Designing an antibody Fv against a hemerythrin-like protein

The target is a hemerythrin-like domain-containing protein from Pseudomonadota.

Target sequence: MKRSEPLIALSREHHGALSLALRARRVAHEGEPGSVRNLADLVRRKFETELKPHFDQEENWLLPVLARAGEKMLVERTLAEHAELTDLADRLASPRPRVLLAFADALSRHVRFEERELFPAVERLPNYAGKVAEKIS

Starting Fv, numbered sequentially along each chain: VH: EVQLVQSGAEVKKPGASVKVSCKASGYTFTNDNYHWVRQAPGQGLEWIGGIPRWIGLTFYRRKFQGRVTMTADTSTSTVYMELSSLRSEDTAVYYCARESIGRGHLGYWGQGTLVTVSS VL: DVQVTQSPSSLSASVGDRVTITCRSSESIYYSRFRNRLSWYLHKPGKAPQLLIYEASKKASGVPDRFSGSGSGTDFTLTISSLQPEDFATYYCQQSNGPPYTFGQGTKVEIK

This is the structural model for those sequences.
Amino acid sequence: MKRSEPLIALSREHHGALSLALRARRVAHEGEPGSVRNLADLVRRKFETELKPHFDQEENWLLPVLARAGEKMLVERTLAEHAELTDLADRLASPRPRVLLAFADALSRHVRFEERELFPAVERLPNYAGKVAEKIS
Amino acid sequence: EVQLVQSGAEVKKPGASVKVSCKASGYTFTNDNYHWVRQAPGQGLEWIGGIPRWIGLTFYRRKFQGRVTMTADTSTSTVYMELSSLRSEDTAVYYCARESIGRGHLGYWGQGTLVTVSS
Amino acid sequence: DVQVTQSPSSLSASVGDRVTITCRSSESIYYSRFRNRLSWYLHKPGKAPQLLIYEASKKASGVPDRFSGSGSGTDFTLTISSLQPEDFATYYCQQSNGPPYTFGQGTKVEIK
């Protein structure tokens, strides 16, 4: 099913995140210290410039609306996974293959959760459906 | 340095529409959320609505739903607010403001646009 | 919608006084693990509002040290530790824990 137009930009950022996670997983399995250090530095940069702003936008504009609509479990899971990824990104300042792998796995799971559960819940909100209908006309 | 420059004052009759512009300069326009806030004479600040970074998902305060449309033109770094079916109580100074993405605070404000609705 | 209510609606004080303004939310401001999304603004006639405090307690750039913010959940406070003549203004709190954003009704601070 196609992602609705207002959420397409967030979904495109998810493609970049999955690509990063795949590369991070590969580098972690190989375990070469220089490559692990270099990838960890890239991950930390992208976390600050891309992922953290993405999390902030979701937490400010999506999660409060979902909470008011009774989606407490989705909101709590999103916040917990954002916190987990933040902690793992901080720990990559002292990069180790196991930490890099944990980050890659957590990021992949989180992206899939948002695409499969969080965004569809946003798309089911009554006010969201009305705004999409207004754009089409 | 970030600057928000709004269009000039407007005088309208009841039932008309007004479209106010807000041009951003000093950095990449698409990285932030933009908001409109008004102040009627003798009243406090009132949030009207916002355009989050990904422009296609706008949010309006319920009292304005159906009368307000907010749009953006990324090629000119300009956001717009159009308010229709104007009434005398819509007389106010209208401000645009910028929120750094997801942070919630309005760090930069336009100079304000006075819209006067009178018979 | 989340309503925020300021107290007092107005006050008069002398230069050098400590001033406290409170802001109460009708429901707990939804807390991000990293942020309380409550801001304070100063507004003078004929000028755009100016951000003073964000995330409940962080001072905006260029804001004097006499201004401070505190609180979380439903109860928030702006403090001016030593009132100056230029602090004559109306002050607004604003919650931004998701749309709609809402402002308090304002507190007018008059210098005696």

Every structure and every effect on binding described here comes from a computer prediction, not a laboratory measurement.

Step 1. After heavy-chain Ile55→Leu, in CDR-H2, the binder is predicted to hold the target more tightly than its parent, the best design so far. The isoleucine has no steady partner, whereas leucine rests against target Gln57 and Leu62. The pose shifts too: heavy-chain Arg53 gains a salt bridge to target Glu134, and heavy-chain Gly56 pairs its backbone with target Val132. Moving the side chain's branch point outward may help the whole loop settle. This becomes the parent.

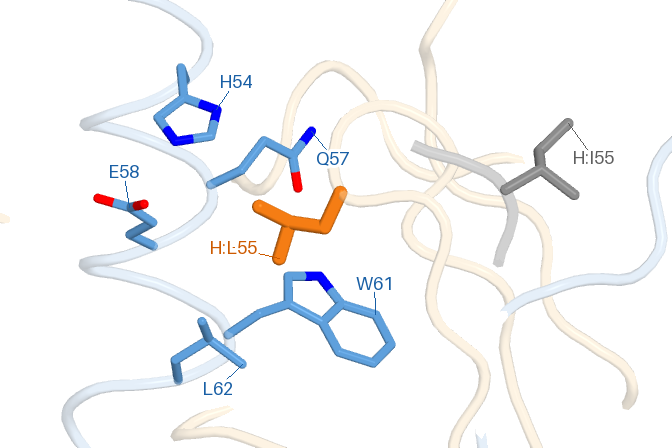
Heavy-chain Ile55→Leu near target Gln57 and Leu62, overlaid on the new pose, with the old side chain gray, the new one orange and target residues blue. These views use one predicted model apiece and draw its polar contacts as dashes; the text counts only contacts that most of the models share.

Step 2. Our model suggests that heavy-chain Gly104→Arg, in CDR-H3, greatly hinders recognition of the target. Arginine reaches target Asn60, where glycine had no lasting contact. But the binder shifts, heavy-chain Thr58 loses its backbone hydrogen bond to target Ala129, and heavy-chain Phe59 leaves target Leu62 and Asn127. In this parent, the new contact seems to come at CDR-H2's expense.

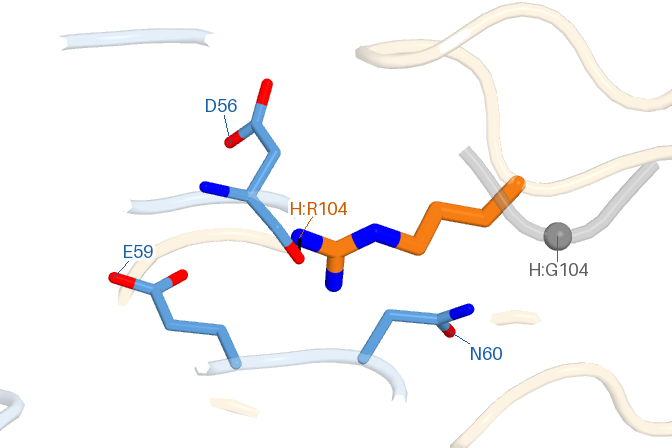
Heavy-chain Gly104→Arg near target Asp56, Glu59 and Asn60, overlaid on the new pose.

Step 3. Take heavy-chain Leu57→Tyr with Phe59→Trp, both in CDR-H2. Predicted outcome: a large loss of affinity. Leu57 sits against target Tyr128, while tyrosine only skims that stretch. Phe59 touches target Trp61, Leu62, Asn127 and Tyr128, and tryptophan keeps only Trp61. The larger rings probably fit poorly, though we cannot divide the blame.

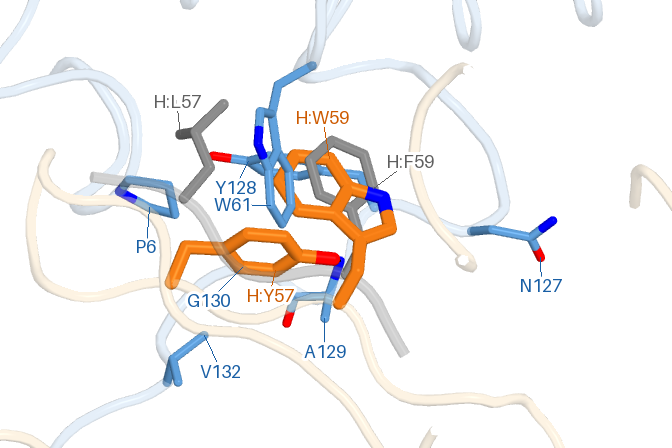
Heavy-chain Leu57→Tyr and Phe59→Trp with target Trp61, Asn127 and Tyr128.

Step 4. The summary for light-chain Arg33→Lys in CDR-L1 with Asn97→Phe in CDR-L3: a major predicted setback. Arg33 forms salt bridges with target Asp56 and Glu59; the shorter lysine keeps the charge but neither bridge. Asn97 lies against target Pro64 and hydrogen-bonds through its backbone to target Arg68, and phenylalanine merely brushes both. The pose shifts, and either substitution could be responsible.

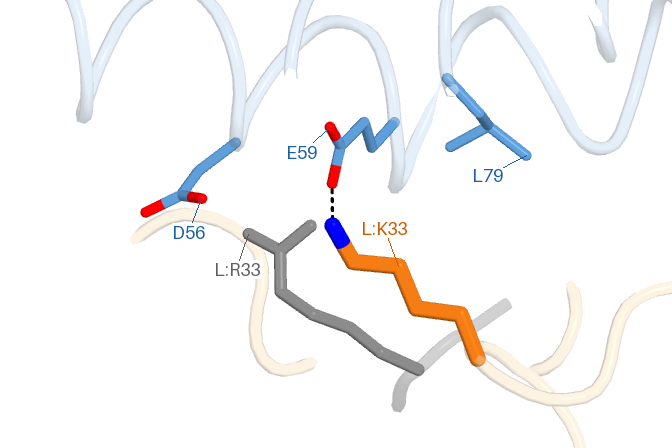
Light-chain Arg33→Lys with target Asp56, Glu59 and Leu79.

Step 5. Against the parent, heavy-chain Ile101→Val in CDR-H3 with light-chain Tyr101→Arg in CDR-L3 is predicted to make a poorer binder. Isoleucine grazes target Gln57, and valine settles against target Pro53. The tyrosine both touches and hydrogen-bonds to target Trp61, while arginine keeps the contact without the bond. That may be part of the cost, along with the bonds lost between heavy-chain Thr58 and target Ala129 and Gly130.

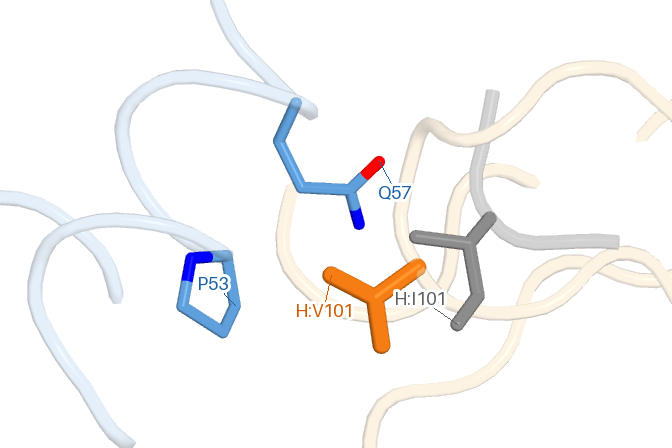
Heavy-chain Ile101→Val with target Pro53 and Gln57.

Step 6. Honestly, heavy-chain Leu55→Tyr with light-chain Arg37→Gly, in CDR-L1, looks like a wash in the prediction. Tyrosine gives up leucine's contacts with target Gln57 and Leu62, and glycine gives up arginine's with target Asn60. In the shifted pose, however, CDR-H3 engages target Gln57, and heavy-chain Arg103 forms a salt bridge with target Asp56. These gains may offset the losses. The parent stays.

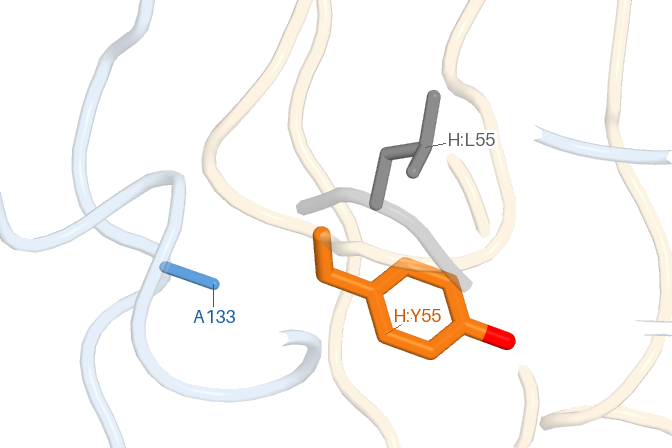
Heavy-chain Leu55→Tyr near target Ala133, overlaid on the new pose.

Step 7. After heavy-chain Trp54→Phe, in CDR-H2, and light-chain Arg33→Lys, the binder is expected to grip far more loosely than the parent. Phenylalanine keeps tryptophan's contacts with target Pro53, His54 and Gln57, trading Glu50 for Glu13. Lysine again loses the bridges to target Asp56 and Glu59. That repetition suggests arginine's reach and forked tip matter, although lysine is not tested alone here.

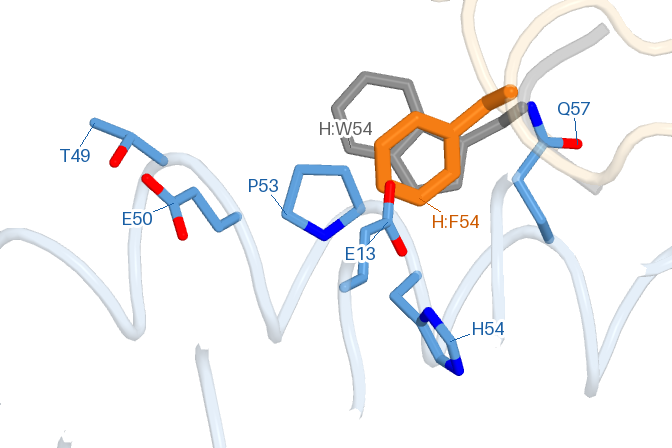
Heavy-chain Trp54→Phe with target Glu13, Glu50, Pro53, His54 and Gln57.

Step 8. Our model suggests that light-chain Gly98→Val, in CDR-L3, severely hinders recognition. The glycine lies in glancing contact with target Asn60, Trp61, Pro64, Val65 and Arg68. With valine, the binder cannot be placed reliably, so there are no new contacts to inspect. A branched side chain may crowd this helical surface, or the loop may need glycine's backbone freedom.

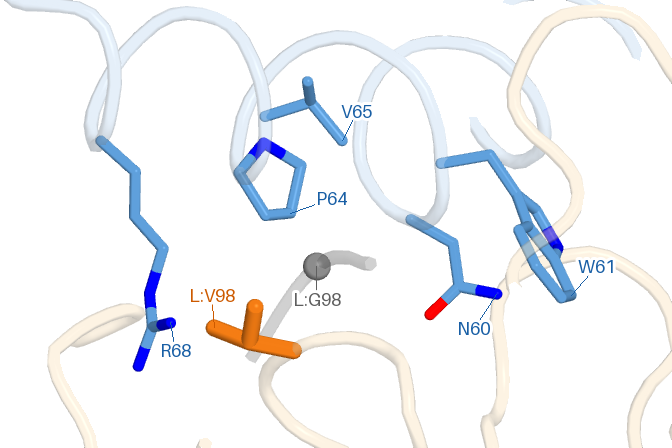
Light-chain Gly98→Val with target Trp61, Pro64, Val65 and Arg68.

Step 9. Take heavy-chain Asn31→Tyr in CDR-H1 with Pro52→Asn in CDR-H2. Predicted outcome: a gain of affinity. Position 31 goes from brushing target Gln57 to having no stable partner. Asn52 keeps proline's contact with target Trp61, and its amide adds a hydrogen bond to target Gln57. Nearby, heavy-chain Leu55 picks up target Glu58, and heavy-chain Leu57 picks up target Leu62. The new bond is a plausible contributor, but the gain belongs to the pair, and both go forward.

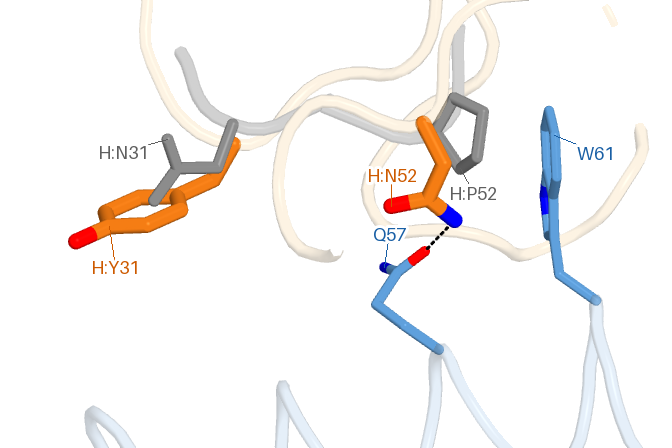
Heavy-chain Pro52→Asn and Asn31→Tyr with target Gln57 and Trp61.

Step 10. The summary for heavy-chain Trp54→Phe with Glu99→Leu, in CDR-H3: a large computed setback. Glu99 touches and hydrogen-bonds to target Trp61; leucine, with no polar tip, does neither. Phenylalanine keeps target Gln57 but leaves Glu50, Pro53 and His54 for Ala9, Leu10 and Glu13. As the pose shifts, heavy-chain Asn33 also loses its bond to target Gln57. The new hydrophobic contacts apparently cannot repay these losses.

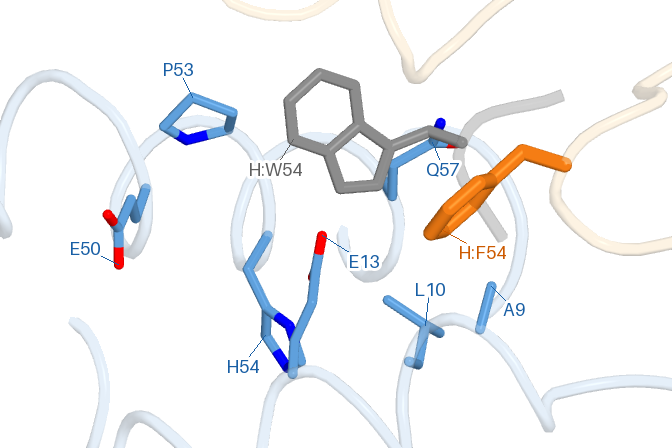
Heavy-chain Trp54→Phe with target Ala9, Leu10, Glu13, Pro53 and Gln57.

Step 11. Against the current parent, which now carries heavy-chain Tyr31 and Asn52, heavy-chain Gly104→Arg is predicted to make a much poorer binder. Glycine has no steady contact to lose, and the arginine variant yields no trustworthy pose, so contacts do not explain this result.

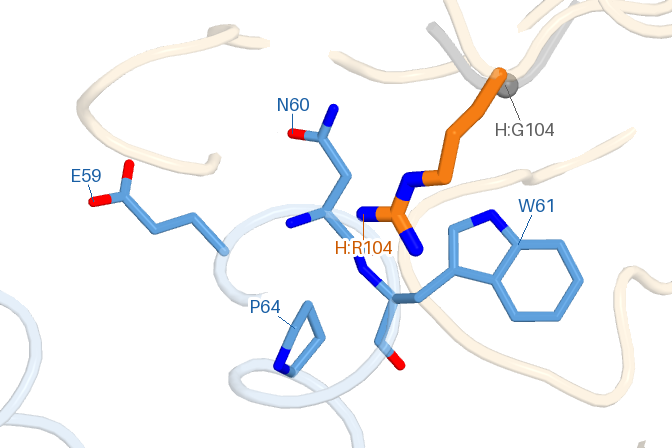
Heavy-chain Gly104→Arg, laid onto the parent's pose, near target Glu59, Asn60 and Trp61.

Step 12. Honestly, heavy-chain Thr58→Ile, in CDR-H2, with heavy-chain Gly104→Arg looks like an improvement in the prediction. Isoleucine gives up threonine's side-chain hydrogen bonds but keeps the backbone pairing with target Ala129 and Gly130. Its packing spreads from target Val132 alone to the whole run from Ala129 to Val132. Arginine adds a contact with target Asn60. Since arginine alone does badly in this same parent, isoleucine makes the difference, perhaps by securing CDR-H2 enough to accommodate it. Whether arginine now helps is unknown. Both go forward.

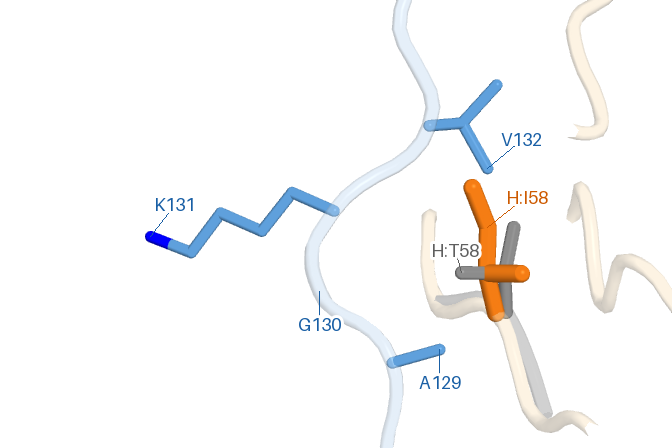
Heavy-chain Thr58→Ile with target Ala129, Gly130, Lys131 and Val132.

Step 13. After heavy-chain Trp54→Phe and light-chain Tyr31→Leu, in CDR-L1, the modelled hold is far looser than the parent's. Phenylalanine keeps target Gln57 but loses Pro53. The tyrosine hydrogen-bonds to the backbone of target Lys72 and lies across Val75 and Glu76, whereas leucine only grazes target Leu63 and Pro64. Both smaller side chains give up contacts, and either may account for the drop.

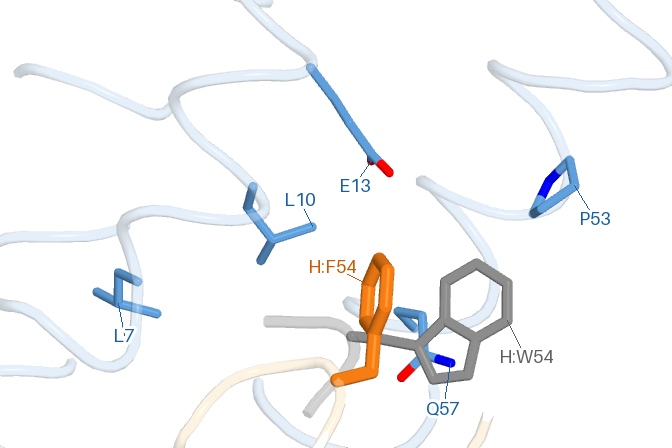
Heavy-chain Trp54→Phe with target Leu10, Glu13, Pro53 and Gln57.

Step 14. Our model suggests that light-chain Tyr30→Asp, in CDR-L1, leaves recognition about the same. Tyrosine's contact with target Ala67 disappears and aspartate finds no replacement, while light-chain Phe34 gains target Leu79. This ring appears dispensable, but the parent stays as it is.

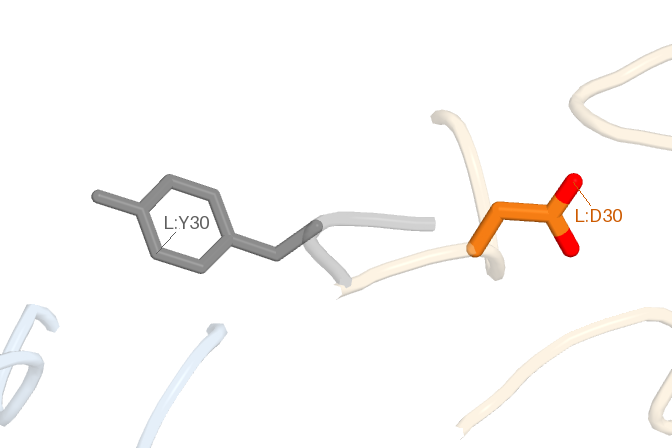
Light-chain Tyr30→Asp, overlaid on the new pose, with no target residue close enough to draw.

Step 15. Take heavy-chain Ile58→Pro. Predicted outcome: a large loss of affinity. Isoleucine lies along target Ala129 to Val132, bonding backbone to backbone, and the proline variant has no dependable placement. Proline lacks a backbone amide hydrogen and constrains the chain, so it probably breaks that pairing.

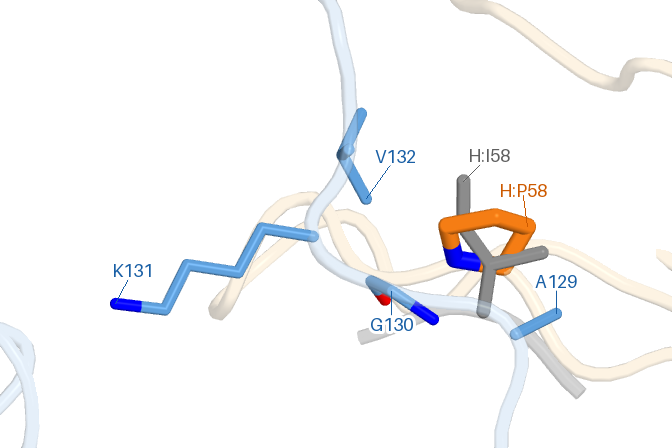
Heavy-chain Ile58→Pro, laid onto the parent's pose, beside target Ala129 to Val132.

Step 16. The summary for light-chain Phe34→Lys, in CDR-L1: a severe predicted setback. Phenylalanine covers target Leu63 and Pro64. Lysine makes no lasting contact, and the binder adopts a different pose. A flexible, charged side chain seems a poor match for this hydrophobic patch.

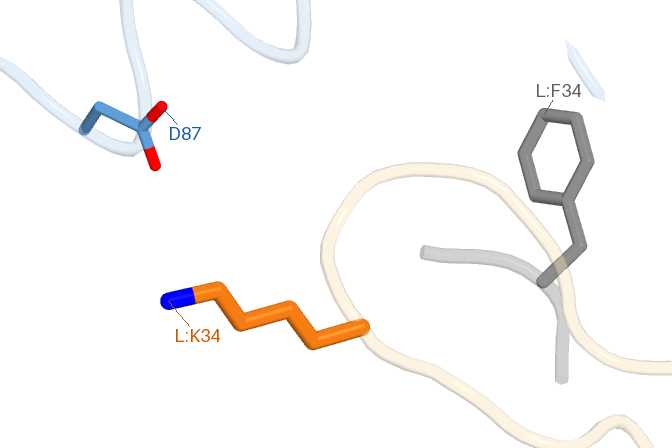
Light-chain Phe34→Lys near target Asp87, overlaid on the new pose.

Step 17. Against the parent, heavy-chain Asn52→Leu with Trp54→Phe is predicted to make a much poorer binder. In the parent, Asn52 bonds to target Gln57 and touches target Trp61, while Trp54 rests on target Pro53 and Gln57. Leucine's side chain cannot make that bond, and phenylalanine offers less surface. The variant has no reliable pose, so both explanations remain inferences.

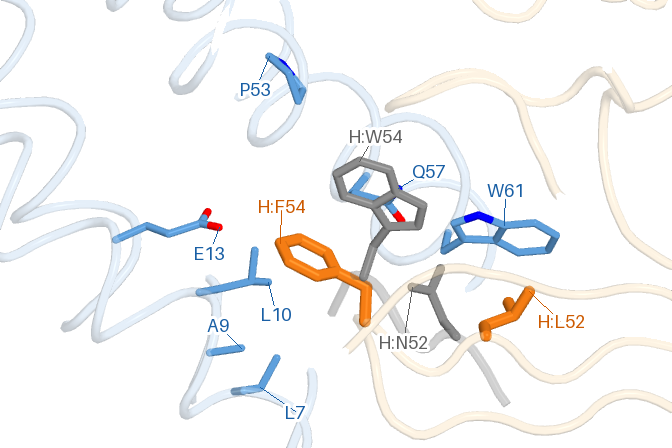
Heavy-chain Asn52→Leu and Trp54→Phe with target Pro53, Gln57 and Trp61.

The best design is therefore the one from step 12, carrying heavy-chain Asn31→Tyr, Pro52→Asn, Ile55→Leu, Thr58→Ile and Gly104→Arg, with the light chain unchanged. It is predicted to be far better than the start, and its interface is modelled with confidence.

Final sequence: VH: EVQLVQSGAEVKKPGASVKVSCKASGYTFTYDNYHWVRQAPGQGLEWIGGINRWLGLIFYRRKFQGRVTMTADTSTSTVYMELSSLRSEDTAVYYCARESIGRRHLGYWGQGTLVTVSS VL: DVQVTQSPSSLSASVGDRVTITCRSSESIYYSRFRNRLSWYLHKPGKAPQLLIYEASKKASGVPDRFSGSGSGTDFTLTISSLQPEDFATYYCQQSNGPPYTFGQGTKVEIK

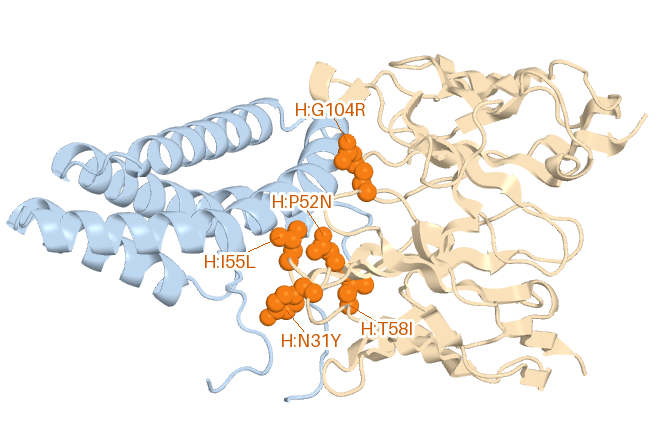
The final complex, with the target pale blue, the binder pale orange and the side chains that differ from the start as orange spheres.

So what does this target want? The predictions favor surrounding target Trp61 and Gln57 with both packing and hydrogen bonds. Small amides at heavy-chain 33 and 52 bond to that glutamine, while heavy-chain Glu99 and light-chain Tyr101 bond to the tryptophan. They also favor a CDR-H2 that pairs its backbone with target Ala129, Gly130 and Val132, with isoleucine at heavy-chain 58 and hydrophobic support from heavy-chain Leu55, Leu57 and Phe59.

On the light chain, they favor Phe34 over target Leu63 and Pro64, and glycine at 98. Paired substitutions suggest, less directly, keeping light-chain Arg33 beside target Glu59 and the large rings of light-chain Tyr31 and heavy-chain Trp54. Light-chain position 30 looks more forgiving.

The predictions argue against proline at heavy-chain 58, lysine at light-chain 34, valine at light-chain 98, and enlarging heavy-chain 57 and 59 together. Arginine at heavy-chain 104 fares well only in the company of heavy-chain Ile58.